Target, ribonuclease P protein component: MNNKKHIRFSLNKTERLKSRKAINLLFEKGKSLSQYPIKVIWLPQAPEKGLQAGFTVSSRHFKKATHRNRVKRLLRETYRLQKNELKLALQQEGNGLFLFFIYQGVDMPGFAVLYPVMGQLLNRLQKKMHENHQ

Starting minibinder: NSENEPIKKLRIRIELDSGRKFVIEQRMPESSADQMLYEEDEEELREMVHIVLQIYVQFSGEYSDEEVDSVSNDLVKKFSVEEIPN

All structures and outcomes here were computed, not measured, and real binding may differ.

## Candidate 1

I55W+F59M+E62F changed helix 2 and a loop of the starting design, the first baseline. Binder I55 had touched target L26, F27 and F100, binder F59 had touched target I23 and F100, and binder E62 had no regular partner. These substitutions weakened predicted binding. The variant could not be placed reliably, so contacts offered no explanation, though tryptophan may have been too bulky for this hydrophobic patch.

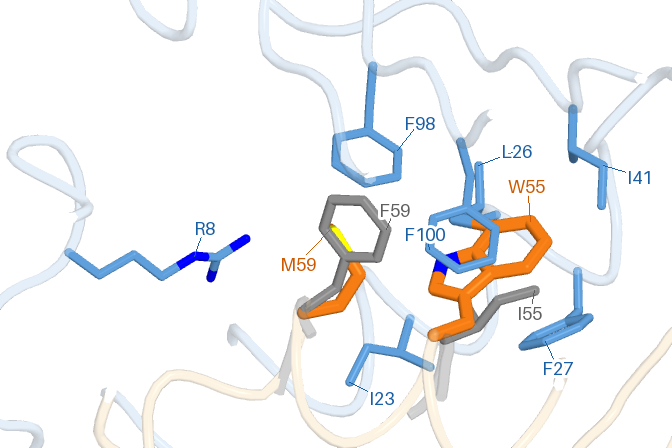
F59M and I55W near target I23, F27 and F100, with old side chains gray, new ones orange and target residues blue. Only one of the repeated predictions is pictured each time, with dashes for its possible hydrogen bonds; the text follows the consensus of the predictions, so the two can differ.

## Candidate 2

Q26V+E47D replaced a strand 2 glutamine that hydrogen-bonded to target N24 and touched F27, and a helix 2 glutamate bonded to target S58. Carrying both, the binder was greatly improved in predicted binding and became the baseline. Binder V26 stayed against target F27, while D47 kept the bond to target S58 and reached R60 and the S59 backbone. Valine suits strands and aromatic neighbors, and the shorter acid may have fitted the target loop better, but neither was tested alone.

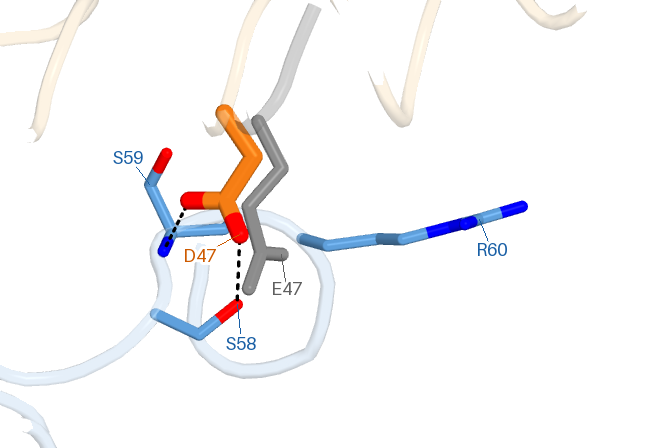
E47D beside target S58, S59 and R60.

## Candidate 3

Before E3L+E44R+S72I, binder E3 had no lasting contact, E44 in helix 2 formed a salt bridge with target R60, and S72 in helix 3 hydrogen-bonded to target K72. The computed effect on binding was unfavorable. Binder R44 sat near target R60, which also lost its bridge to binder D41, and I72 touched target K72 without bonding. Charge repulsion probably contributed.

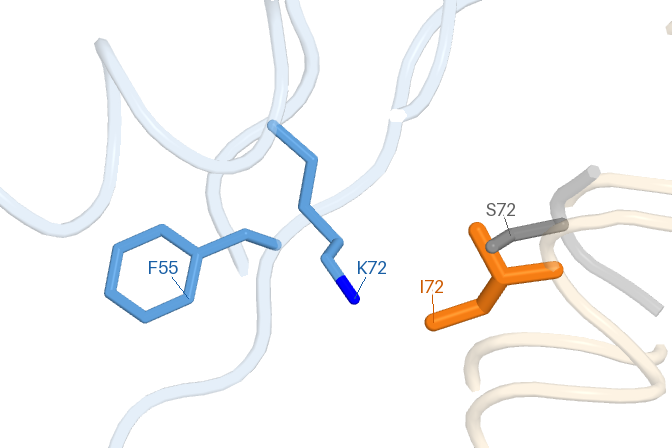
S72I with target F55 and K72.

## Candidate 4

S72E alone replaced the serine bonded to target K72. The variant was expected to bind more avidly than the baseline and was carried forward. Binder E72 lay against target K72, hydrogen-bonded to T56 and made a backbone bond to R68. Binder H50 traded its bond to target S59 for bonds to T56 and the V57 backbone. The longer, acidic side chain probably suited this polar, basic surface.

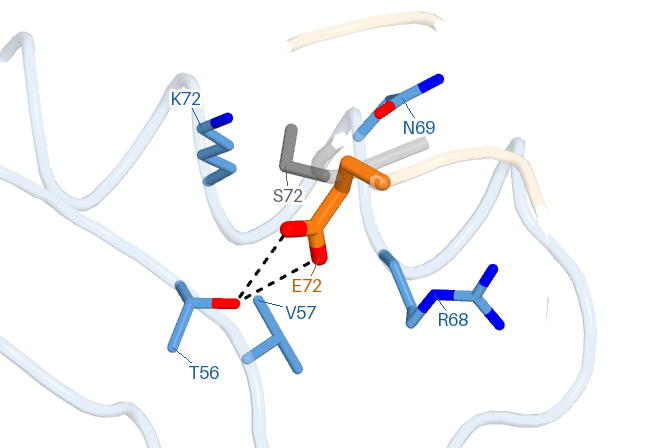
S72E among target T56, R68 and K72.

## Candidate 5

E62R reversed the charge of a binder loop residue that by now formed a salt bridge with target R20. The substitution sharply weakened modelled binding. The new arginine remained close to target R20, suggesting that repulsion had replaced attraction.

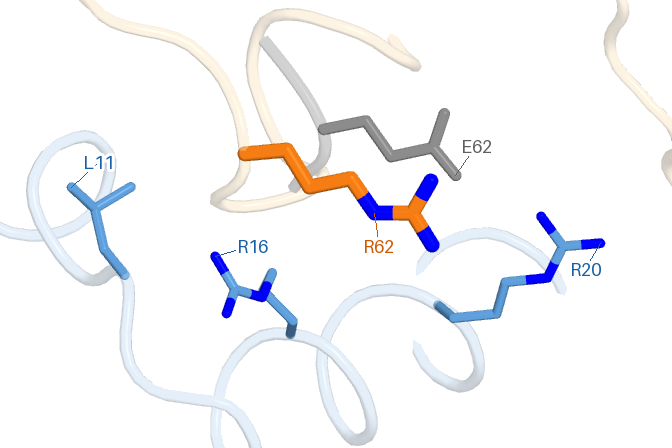
E62R near target R16 and R20.

## Candidate 6

P29R+Y56I+E62K changed binder residues touching target E28, I23 and R20, respectively. With these, the binder improved in predicted binding and became the baseline. The pose shifted. Binder R29, in strand 2, paired backbones with target F27 and bonded to the E28 and G30 backbones, plausibly helped by the amide hydrogen that proline lacks. Binder I56, in helix 2, met target L17, S19 and F27. Binder K62 only grazed target R16 and L17, perhaps escaping the repulsion seen with arginine. In this pose strand 2 also paired with the target backbone at E15, L17 and S19. No single substitution could be credited.

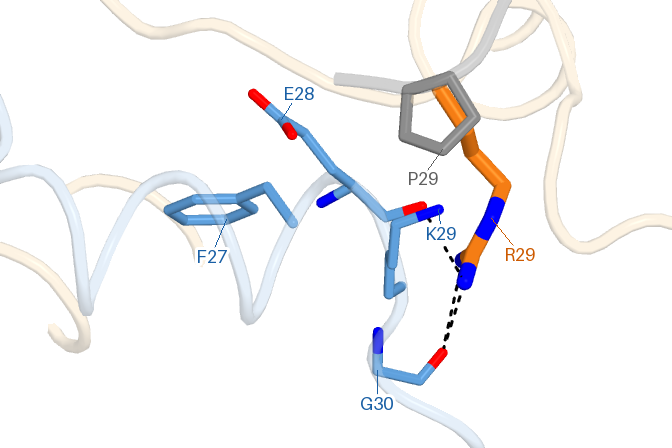
P29R by target F27, E28, K29 and G30, with the old binder overlaid on the new pose.

## Candidate 7

G19R added a long side chain at a strand 2 position with no consistent target contact. Its predicted effect on binding was strongly unfavorable. No dependable pose emerged, leaving the cause unclear; the binder's fold may have needed glycine's flexibility or small size.

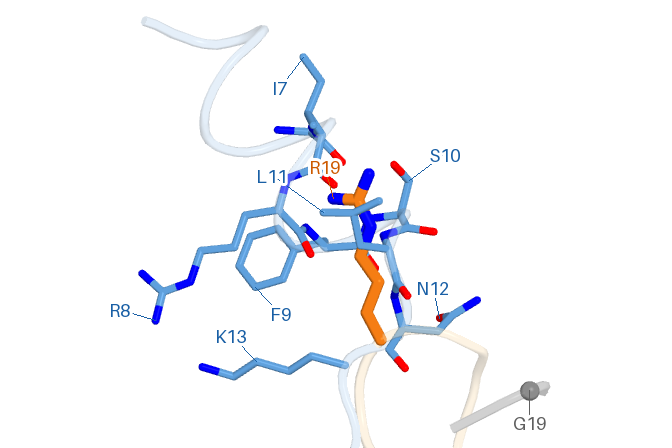
G19R overlaid on the earlier pose, near target H6 through K13.

## Candidate 8

Before I7L+Y63T+D69G, binder I7 touched target E28, Y63 bonded to target E15 and rested on L17, and D69 formed a salt bridge with target K72. The variant was predicted to bind less avidly than the baseline. Binder L7 kept its contact, but T63 and G69 had none that persisted, probably being too short to reach.

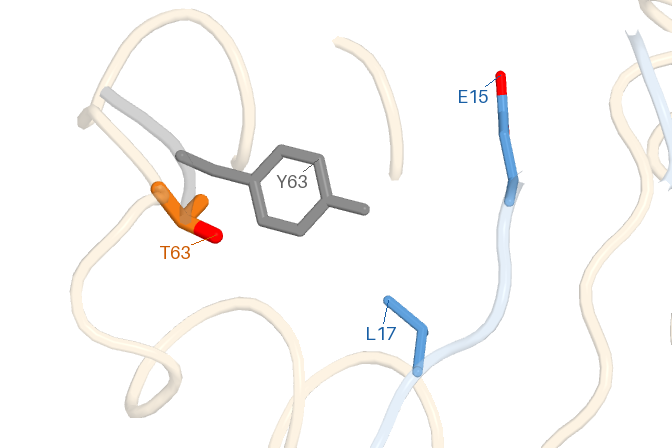
Y63T with target E15 and L17.

## Candidate 9

E3S+R29H+E43R altered binder E3, which brushed target K29, binder R29, which engaged target F27 through G30, and binder E43, which paired with target K63. Together they greatly weakened computed binding. Histidine kept the backbone pairing with target F27 but lost the bonds to E28 and G30, while binder R43 approached target R60. Both lost bonds and repulsion may have mattered.

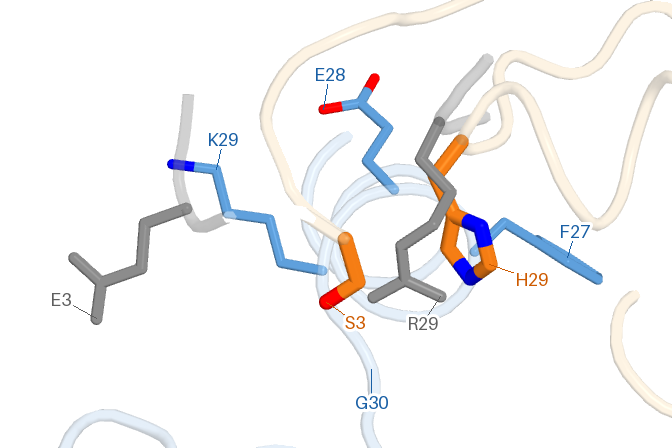
R29H and E3S near target F27, E28, K29 and G30.

## Candidate 10

R27K+V52A+I55V shortened binder R27, which contacted target N24 and formed a salt bridge with E28, and two helix 2 residues against target F27. Carrying these, the binder was impaired in predicted binding. Lysine held target N24 but lost E28. Binder A52 and V55 kept their partners, though they presumably filled the hydrophobic patch less completely.

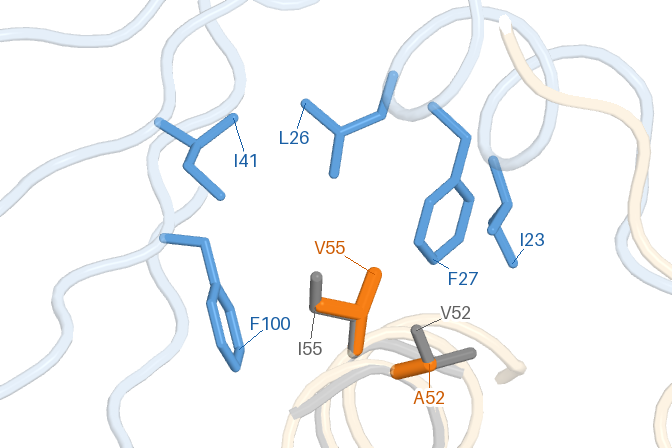
I55V and V52A by target L26, F27 and F100.

## Candidate 11

E72G removed the helix 3 side chain that bonded to target T56 and now also formed a salt bridge with K72. The prediction for binding was unfavorable. Glycine scarcely reached target R68 and K72, and binder H50 lost its bonds to target T56 and V57. The glutamate thus appeared to support a wider polar network.

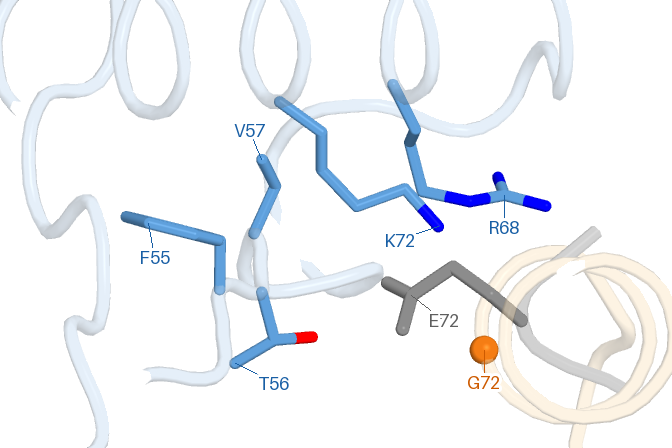
E72G among target T56, V57, R68 and K72.

## Candidate 12

F59S replaced the helix 2 ring nestled among target I23, A53, G54, F98 and F100. The variant was expected to bind far less avidly than the baseline. Serine retained only target I23, probably leaving a hydrophobic pocket unfilled.

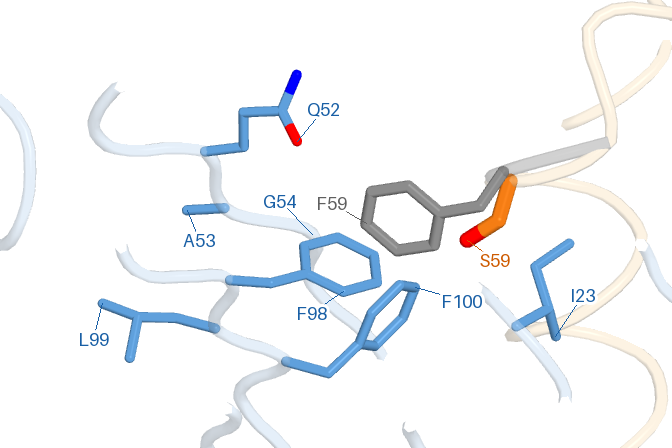
F59S with target I23, A53, G54, F98 and F100.

## Candidate 13

Before V23S+R27L+Q58M, binder V23 touched target T14, R27 paired with target E28, and Q58 bonded to the target F55 backbone and touched F100. The substitutions greatly weakened predicted binding. Serine kept its backbone pairing but lost target T14, leucine touched target E28 without a salt bridge, and methionine met target G54 and F100 without a hydrogen bond. Any of these losses could have contributed.

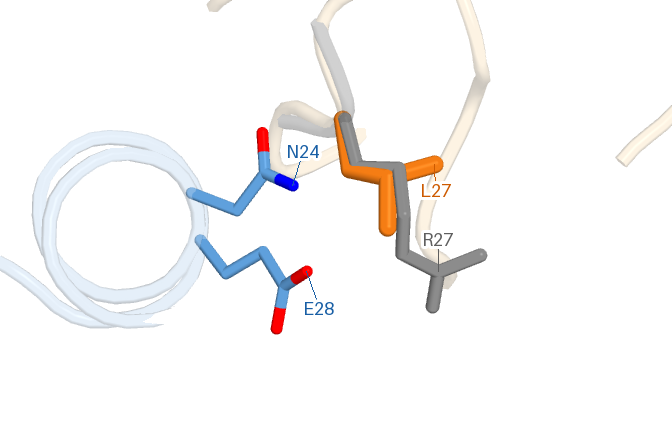
R27L beside target N24 and E28.

## Candidate 14

K21G changed a strand 2 residue that leaned on target T14 and paired backbones with E15. With glycine there, the binder was severely impaired in modelled binding. The pairing survived, but the contact with target T14 did not. Glycine may also have loosened the strand.

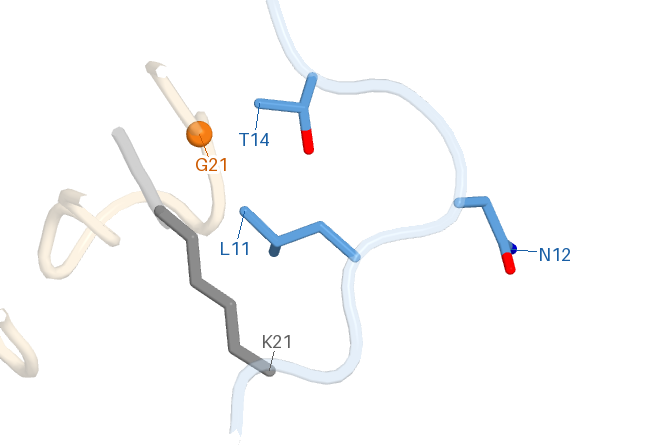
K21G near target L11, N12 and T14.

## Candidate 15

D41R+I56W replaced a loop aspartate paired with target R60 and the isoleucine against target L17, S19 and F27. The computed effect on binding was strongly unfavorable. The pose moved, binder R41 found no stable partner, and W56 only skimmed target I23. A lost salt bridge and an oversized ring were both plausible causes.

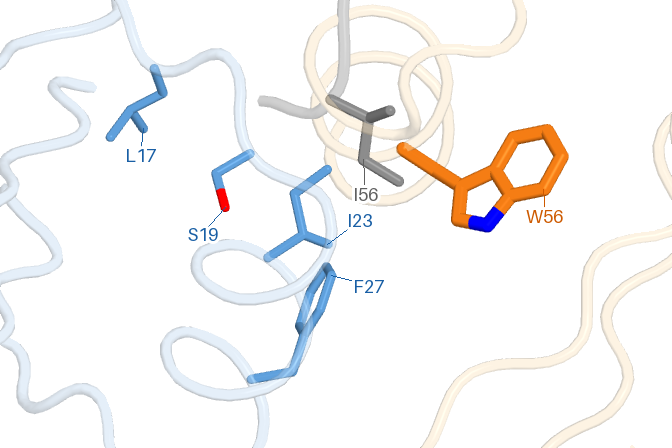
I56W among target L17, S19, I23 and F27.

## Candidate 16

V26L+I55S changed two binder residues against target F27, the second also touching F100. The variant was predicted to bind much less avidly than the baseline. Both kept their partners and leucine added target N24, but binder I56 lost target F27 and binder Q58 lost target F100. A polar serine probably suited this patch poorly, although leucine's share was not separated.

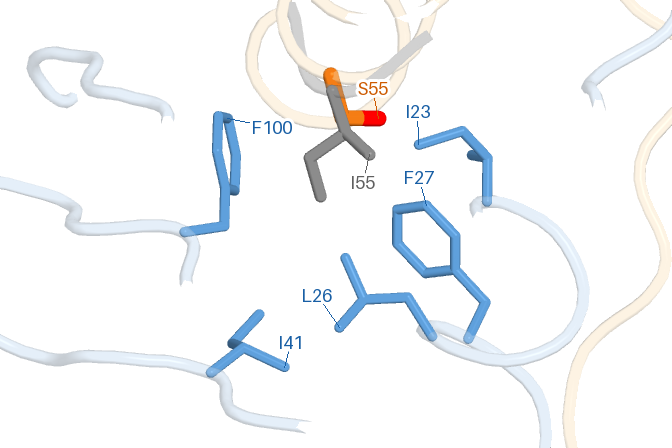
I55S by target L26, F27 and F100.

## Candidate 17

Before V23W+D47S+V52H, binder V23 touched target T14 and paired backbones with E15 and L17, D47 bonded to target S58 and S59, and V52 rested on target F27. These substitutions sharply weakened predicted binding. With no trustworthy pose, the cause stayed open; crowding by the larger rings and loss of the acid were possibilities.

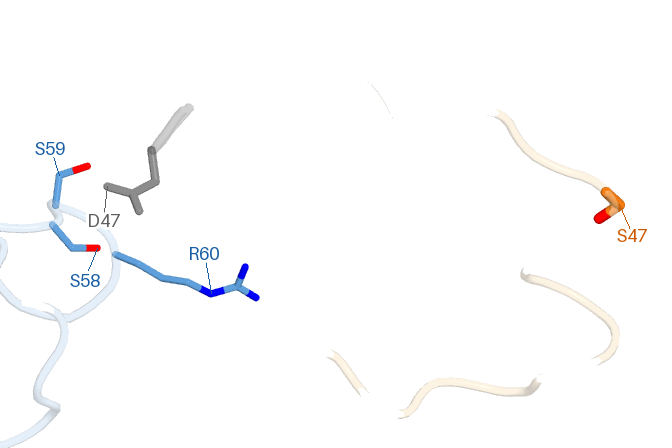
D47S overlaid on the earlier pose, beside target S58, S59 and R60.

## Final design

Candidate 6 was best overall, carrying Q26V+P29R+E47D+Y56I+E62K+S72E. Its interface was modelled with confidence, and its predicted binding was far better than the starting design's.

Final sequence: NSENEPIKKLRIRIELDSGRKFVIEVRMRESSADQMLYEEDEEELRDMVHIVLQIIVQFSGKYSDEEVDSVENDLVKKFSVEEIPN

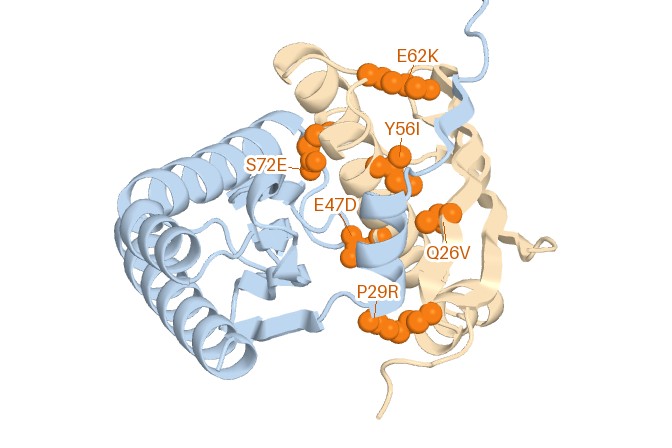
The final complex, with the target pale blue, the binder pale orange and substituted side chains as orange spheres.

The predictions favored a binder strand paired with target E15, L17 and S19, with binder K21 and V23 covering target T14. Further along, they favored arginines at binder positions 27 and 29, which engaged target E28 and the nearby backbone. Around target F27, they favored medium aliphatic residues at binder positions 26, 52, 55 and 56, with phenylalanine at 59 against target F98 and F100. Acids at binder positions 41, 43, 44, 47, 69 and 72 suited the polar, basic surface around target T56, S58, R60, K63 and K72.

They disfavored arginine at binder position 19 or facing target R20, glycine at binder positions 21 or 72, and serine at 59. Positive charge near target R60, tryptophan at binder positions 23, 55 or 56, and smaller or polar residues at 52 and 55 also fared poorly, though only combined substitutions tested them.